# A nanobody against a fungal SAM domain-containing protein

A surface that mixes charged groups, aromatic rings and exposed backbone sets a binder several tasks at once. Polar groups need partners to replace the water they lose, rings need close-fitting neighbours, and backbone hydrogen bonds need precise alignment. The site considered here, on a SAM domain-containing protein from Pleosporales, has all of these features.

The target sequence, which may be a single domain of the protein: MSFRALPQSADRKTLFAKLGLNDQVHRLMLEEAARSRDRLSIDPQNLTPHAKSNARVAQPYKWDQLSEMAKYSAQKDLAKYASEYTKPYYEQGWWTNGDNEENWVARWYLWHSFRYRDNRDNRGQVCE

The starting nanobody: QVQLQQSGGGLVQAGGSLRLSCAASGRTSNRIAVGWFRQAPGKEREFVGGISLRTDYTTYADSVRGRFTISRDDAKATVYLQMNSLKPEDTAVYYCATGPFGLRGNLEESYDIWGQGTQVTVSS

The predicted pose of the binder on its target:
Amino acid sequence: MSFRALPQSADRKTLFAKLGLNDQVHRLMLEEAARSRDRLSIDPQNLTPHAKSNARVAQPYKWDQLSEMAKYSAQKDLAKYASEYTKPYYEQGWWTNGDNEENWVARWYLWHSFRYRDNRDNRGQVCE
Amino acid sequence: QVQLQQSGGGLVQAGGSLRLSCAASGRTSNRIAVGWFRQAPGKEREFVGGISLRTDYTTYADSVRGRFTISRDDAKATVYLQMNSLKPEDTAVYYCATGPFGLRGNLEESYDIWGQGTQVTVSS
Repeated sequence: MSFRALPQSADRKTLFAKLGLNDQVHRLMLEEAARSRDRLSIDPQNLTPHAKSNARVAQPYKWDQLSEMAKYSAQKDLAKYASEYTKPYYEQGWWTNGDNEENWVARWYLWHSFRYRDNRDNRGQVCE
Repeated sequence: QVQLQQSGGGLVQAGGSLRLSCAASGRTSNRIAVGWFRQAPGKEREFVGGISLRTDYTTYADSVRGRFTISRDDAKATVYLQMNSLKPEDTAVYYCATGPFGLRGNLEESYDIWGQGTQVTVSS
């Protein structure tokens, strides 16, 4: 079976099958990722240079306004400080892409956390 | 590229302890996990335990949980397997291995570089 990272856009069914998740652990990982998202999206040091120069960019910052370096750092912190119940699943997500190390599990949850917040902020739209 | 050199095996009485070492040399920047495996004569190789080189998270096979401990010394690029309360059924050749993927427990396929093996013999 392939050990390749899933893309961040992979659906929930594929994610669950690859990691062996259940709904309870999934909810805990979403809660952890939401807290990481909140921290990531308020610090202007996390913005791309283009976004930093744009006076219309406001908190909370959106996924596409944040640098890849900030996203990688947030992924590593999410996996490193995960609870005992979620940590085994984040540990499956580490991989080396060339000279870069990445955690595709953490990236999936972080990106989806942004999607959920941003769709909710469009007046009651709920998306998972 | 990375190479793994093992040491620390030998003969020990049941109830005794040994510490195995797995020293890495060469390029280690793309190594994510180290796993320990063992193979007794006539049996398939089995997972013993592993450690994440990113978080120090450890996991163990049920047969050794509570008796074996994996640790590392980053300055020496070395991972250790501390084996306590050894039993005759722990007798095997022990291998360390490393790979570019996160811990998936007993999945040998995720490890692409292997140490040479060290014999551990536990006398009754």

Residues are numbered sequentially along each chain, not by an antibody convention. Every structure and binding effect described here comes from calculation rather than experiment.

The target offers helical residues (Lys80, Lys87, Pro88, Glu91, Gln92), strand residues (Trp94, Trp95, Thr96, Glu101) and a loop residue, Phe3. The nanobody meets them with its binding loops: CDR1 lies against the strands, CDR2 spans helical and strand residues, and CDR3 pairs with the target backbone and reaches Phe3. Each round alters the current lead, the best design so far.

## 1. Glutamate at position 57

With glutamate in place of Tyr57 in CDR2, the nanobody comes out behind the starting design in the prediction. The tyrosine rests against target Lys87, Pro88 and Glu91, whereas the variant cannot be placed reliably on the target. The mutation plausibly removes a useful ring surface while bringing a negative charge close to Glu91. The starting design remains the current lead.

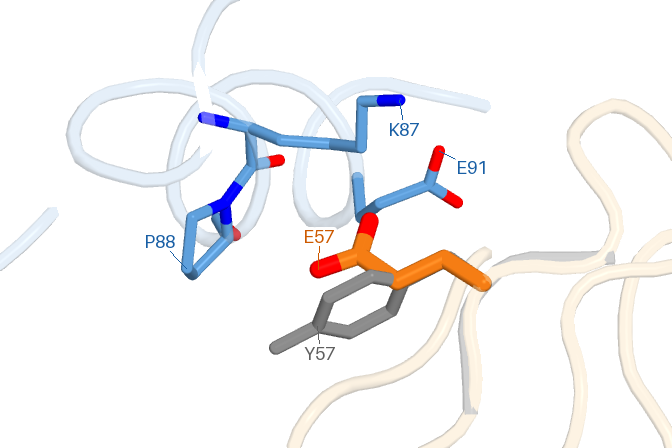
Glutamate (orange) in place of Tyr57 (gray), overlaid on the earlier pose, with target Lys87, Pro88 and Glu91 in blue. These views use one predicted model apiece and draw its polar contacts as dashes; some don't hold up in repeat predictions, and the text doesn't count them.

## 2. Phenylalanine at position 100

Phenylalanine in place of Pro100 in CDR3 comes out about level with the current lead. Either residue forms a backbone hydrogen bond with target Thr96, and the ring finds no new partner. Elsewhere, binder Leu107 and Ser110 lose contact with target Phe3. Position 100 seems to act mainly through its backbone, and proline stays.

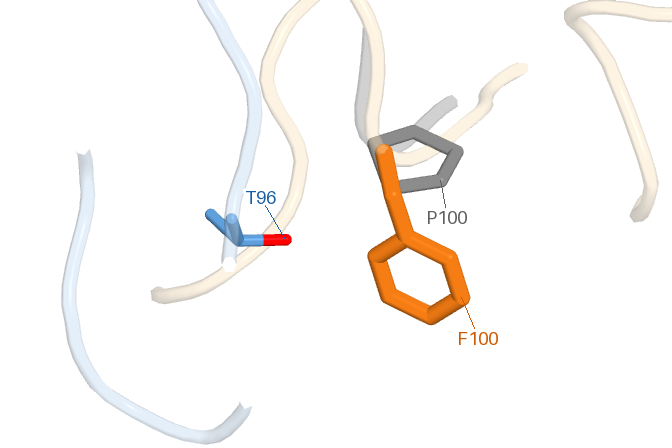
Phenylalanine in place of Pro100, beside target Thr96.

## 3. Tyrosine at 101 and alanine at 110

This round puts tyrosine in place of Phe101 and alanine in place of Ser110, both in CDR3, and the pair comes out ahead in the prediction. Both positions still touch target Phe3, and the tyrosine also reaches target Trp95, although binder Arg54 loses contact with target Trp94.

Tyrosine preserves the aromatic ring, while alanine offers a less polar neighbour to Phe3. Either could help, but their effects cannot be separated. Both are carried forward.

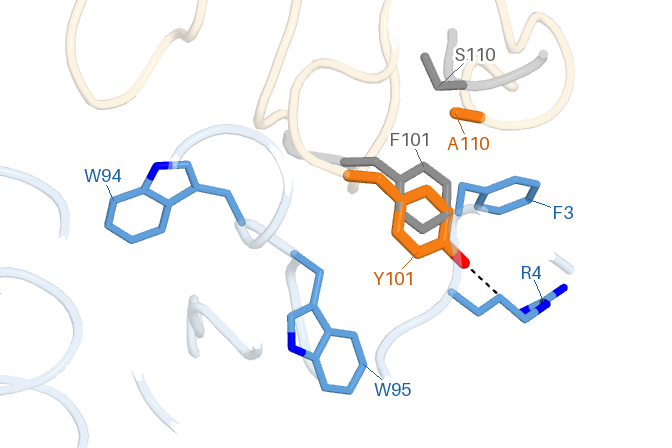
Tyrosine in place of Phe101 and alanine in place of Ser110, with target Phe3, Arg4, Trp94 and Trp95.

## 4. Asparagine at 102 and glutamine at 103

Asparagine in place of Gly102, together with glutamine in place of Leu103, leaves the design far behind in the prediction. In the current lead, these CDR3 residues bond backbone to backbone with target Trp94 and Glu91, respectively. The variant has no dependable binding arrangement. Either mutation might disturb the loop shape that aligns those bonds, and neither is kept.

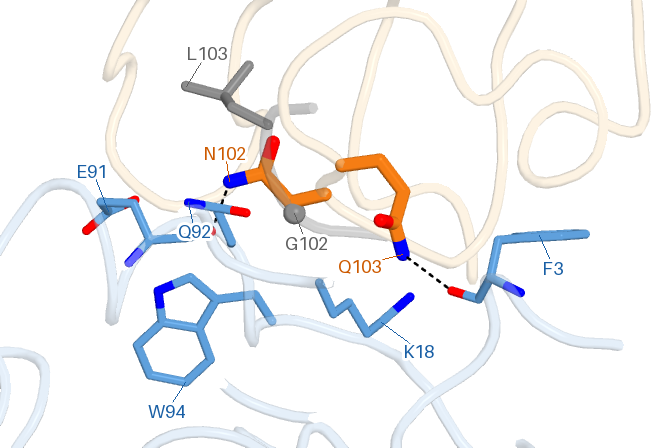
Asparagine in place of Gly102 and glutamine in place of Leu103, with target Phe3, Lys18, Glu91, Gln92 and Trp94.

## 5. Phenylalanine at position 32

In CDR1, phenylalanine in place of Ile32 comes out ahead. Isoleucine lies against target Trp94 and Trp95, and the ring keeps these contacts while extending to target Glu101. Binder Arg54 also regains contact with Trp94.

In exchange, binder Asn30 and Pro100 lose their backbone hydrogen bonds to target Thr96, and binder Tyr101 parts from Trp95. A broad aromatic face probably suits the tryptophans well enough to outweigh these losses. The variant becomes the current lead.

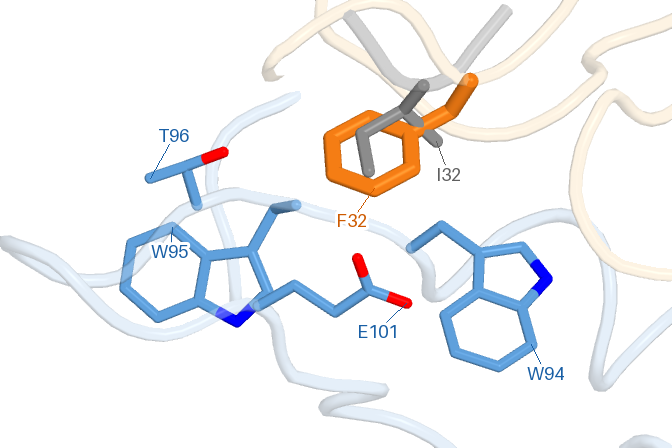
Phenylalanine in place of Ile32, with target Trp94, Trp95, Thr96 and Glu101.

## 6. Asparagine at position 103

Asparagine in place of Leu103 falls far behind in the prediction. The leucine bonds to target Glu91 through its backbone, which asparagine could in principle also do, yet the variant's placement is uncertain. The contacts alone do not explain this, although the nonpolar side chain may help hold CDR3 in shape. Leucine is retained.

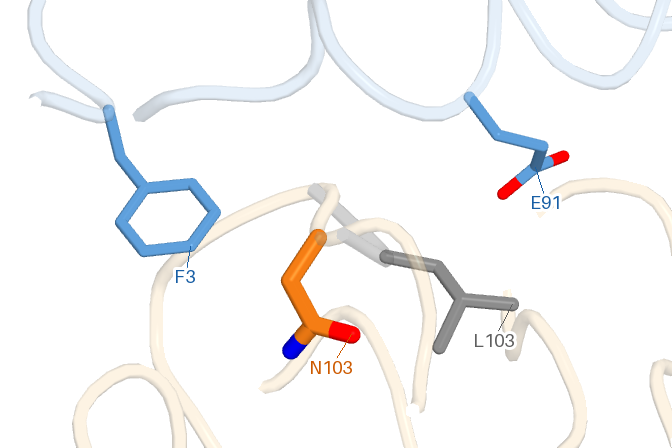
Asparagine in place of Leu103, with target Phe3 and Glu91.

## 7. Arginine at position 103

With arginine in place of Leu103, the design comes out far behind the current lead. A positive side chain might seem a natural match for target Glu91, leucine's backbone partner, but no trustworthy complex emerges. Opposite charge apparently cannot replace what leucine's shape or nonpolar character supplies, and the mutation is dropped.

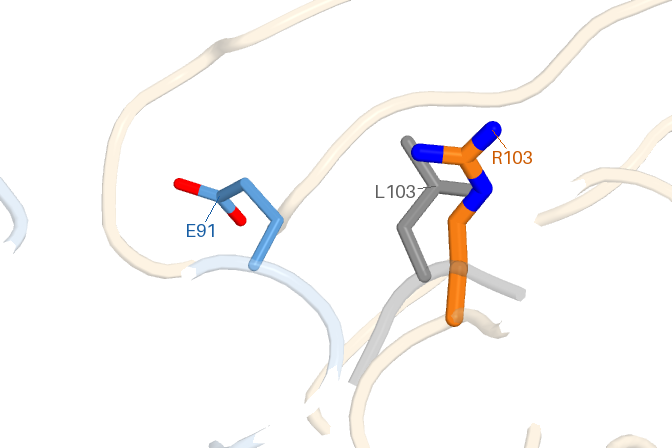
Arginine in place of Leu103, beside target Glu91.

## 8. Methionine at position 104

Methionine in place of Arg104 in CDR3 moves the design ahead in the prediction. Arginine touches target Phe3 and Gln92 and forms a hydrogen bond with the latter. Methionine simply rests against Gln92, so added contacts cannot account for the gain.

Charge offers a possible reason. In the starting complex, binder Arg104 lies near target Lys18, and a neutral, flexible side chain would remove that repulsion while still covering Gln92. Met104 joins the current lead.

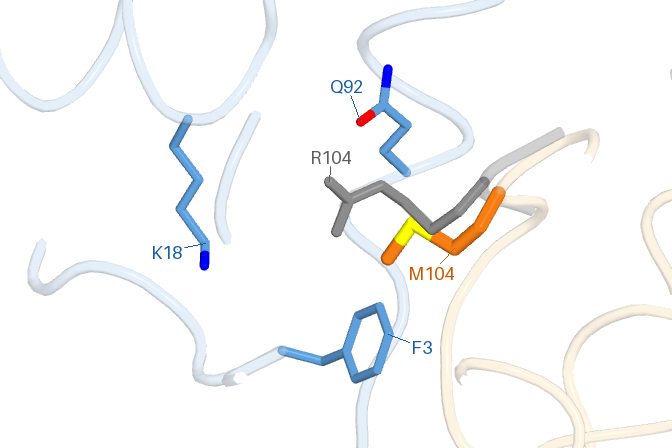
Methionine in place of Arg104, with target Phe3, Lys18 and Gln92.

## 9. Serine at position 55

Serine in place of Thr55 in CDR2 comes out behind. The hydrogen bond to target Glu91 survives, but the packing against target Lys80 and Glu91 disappears. Since serine lacks only threonine's methyl group, that small nonpolar surface appears to contribute alongside the hydroxyl. Threonine stays.

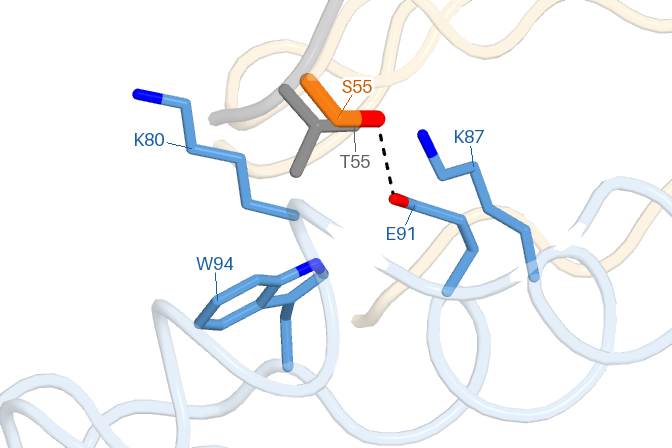
Serine in place of Thr55, with target Lys80, Lys87, Glu91 and Trp94.

## 10. Isoleucine at position 32

Isoleucine in place of Phe32 restores the original residue and puts the design far behind in the prediction. Where the ring touches target Trp94, Trp95 and Glu101, isoleucine meets Trp95 and Thr96, and binder Arg54 loses contact with Trp94. This supports the inference from round 5 that the ring fits the tryptophan patch, and suggests that it also helps seat Arg54. The current lead keeps Phe32.

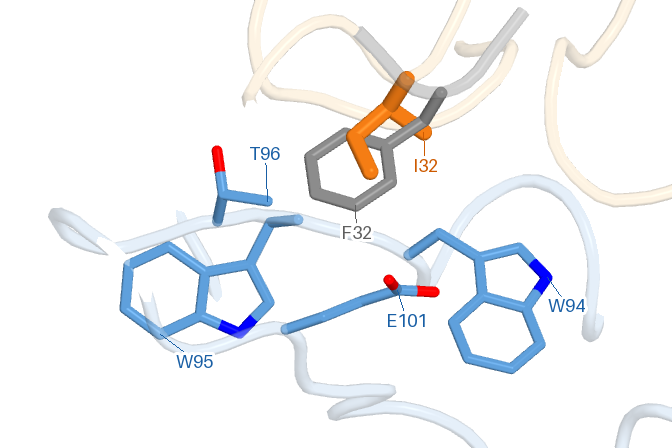
Isoleucine in place of Phe32, with target Trp94, Trp95, Thr96 and Glu101.

## 11. Glutamine at position 102

A variant with glutamine in place of Gly102 comes out far behind. Glycine pairs with the backbone of target Trp94, while the variant settles into no convincing position. Having no side chain, glycine permits close approach and unusual backbone angles, and either may be needed here. That reading also fits round 4, and glycine remains.

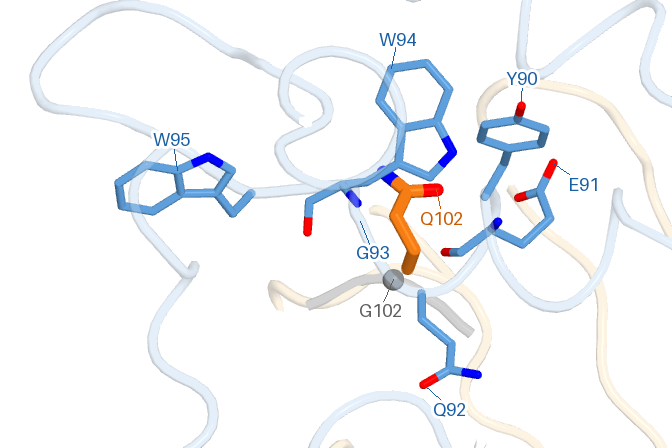
Glutamine in place of Gly102, overlaid on the earlier pose, with target residues Tyr90 through Trp95.

## 12. Asparagine at position 52

Putting asparagine in place of Ser52 in CDR2 sends the design far behind in the prediction. Serine forms a hydrogen bond with target Glu91, but the variant's modelled complex is too uncertain for contacts to be assigned. Asparagine can also donate hydrogen bonds, so its greater bulk or different geometry is the likelier difficulty. Serine is kept.

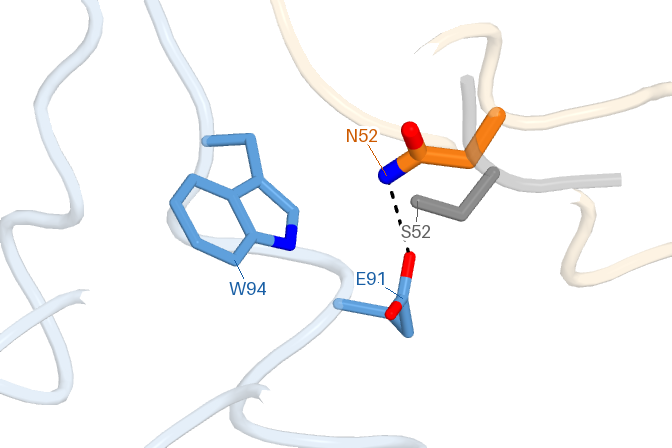
Asparagine in place of Ser52, with target Glu91 and Trp94.

## 13. Glutamate at position 103

Glutamate in place of Leu103 finishes far behind the current lead and is discarded. No reliable structure shows whether the backbone bond to target Glu91 survives. Repulsion between the glutamates could contribute, but neutral asparagine and positive arginine also fare badly here. Loss of leucine's nonpolar bulk is an inference that fits all three.

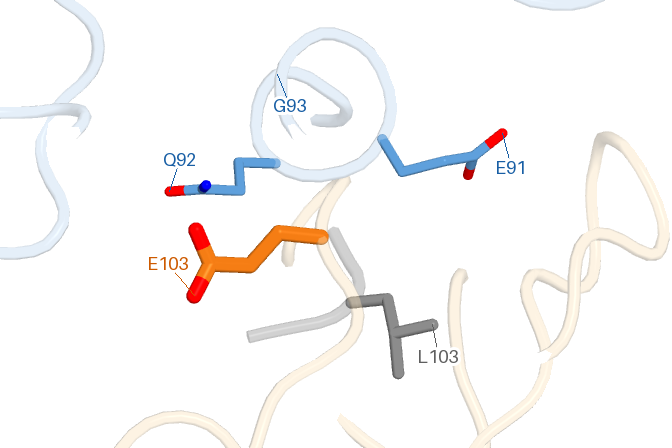
Glutamate in place of Leu103, overlaid on the earlier pose, with target Glu91, Gln92 and Gly93.

## 14. Aspartate at 57 and tyrosine at 103

Aspartate in place of Tyr57 and tyrosine in place of Leu103 together come out far behind in the prediction. The original residues supply packing against the target helix and a backbone bond to its Glu91, respectively, and the variant cannot be positioned with confidence. The result agrees with earlier rounds at both sites, though it does not show whether tyrosine alone is tolerated at 103. The current lead stands.

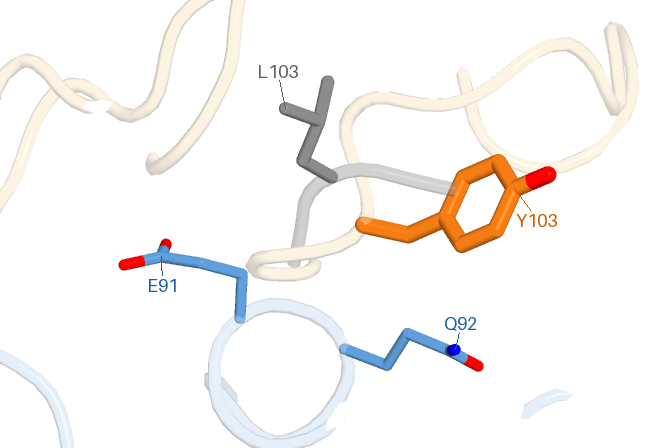
Tyrosine in place of Leu103, overlaid on the earlier pose, with target Glu91 and Gln92.

## 15. Leucine at 32 and asparagine at 101

With leucine in place of Phe32 and asparagine in place of Tyr101, the nanobody comes out far behind. In the current lead, Phe32 meets target Trp94, Trp95 and Glu101, while Tyr101 meets target Phe3. The variant has no well-defined placement. Removing rings from both aromatic patches is a plausible cause, but the share of each mutation is unknown. Neither is adopted.

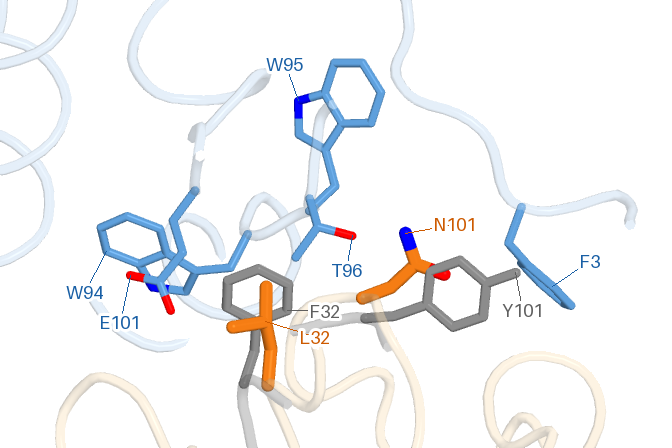
Leucine in place of Phe32 and asparagine in place of Tyr101, with target Phe3, Trp94, Trp95, Thr96 and Glu101.

## What the target asks of a binder

The best design is the lead from round 8, carrying Phe32, Tyr101, Met104 and Ala110. It comes out far ahead of the starting nanobody in the prediction, and its interface is modelled with moderate confidence.

Its sequence: QVQLQQSGGGLVQAGGSLRLSCAASGRTSNRFAVGWFRQAPGKEREFVGGISLRTDYTTYADSVRGRFTISRDDAKATVYLQMNSLKPEDTAVYYCATGPYGLMGNLEEAYDIWGQGTQVTVSS

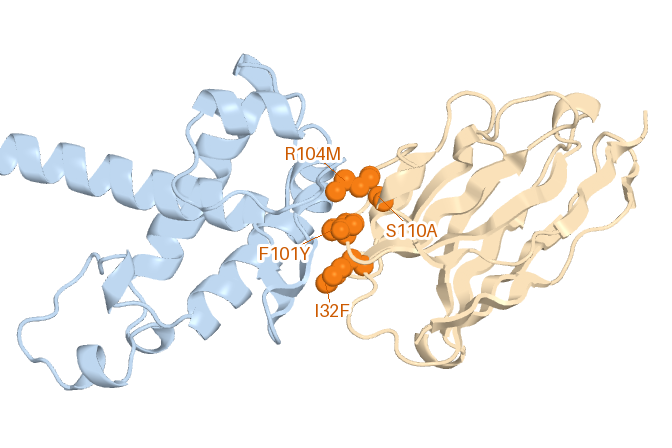
The final complex, with the target pale blue, the nanobody pale orange and the side chains that differ from the start as orange spheres.

The predictions favor an aromatic ring at binder position 32, against target Trp94 and Trp95. Around target Glu91 they favor a small hydroxyl side chain at 52, threonine's hydroxyl and methyl at 55, and tyrosine over an acidic residue at 57. Binder Arg54 forms a salt bridge with target Glu101, although no round tests its value.

In CDR3, the predictions favor glycine at 102 and leucine at 103, where the two backbones pair, and neutral methionine over arginine at 104. Binder Tyr101 and Ala110, supported only as a pair, join Leu107 and Glu109 around target Phe3.

The changes to avoid, on these predictions, are a side chain at 102, a polar or charged residue at 103, extra bulk at 52, and the loss of the methyl at 55 or the rings at 32 and 57.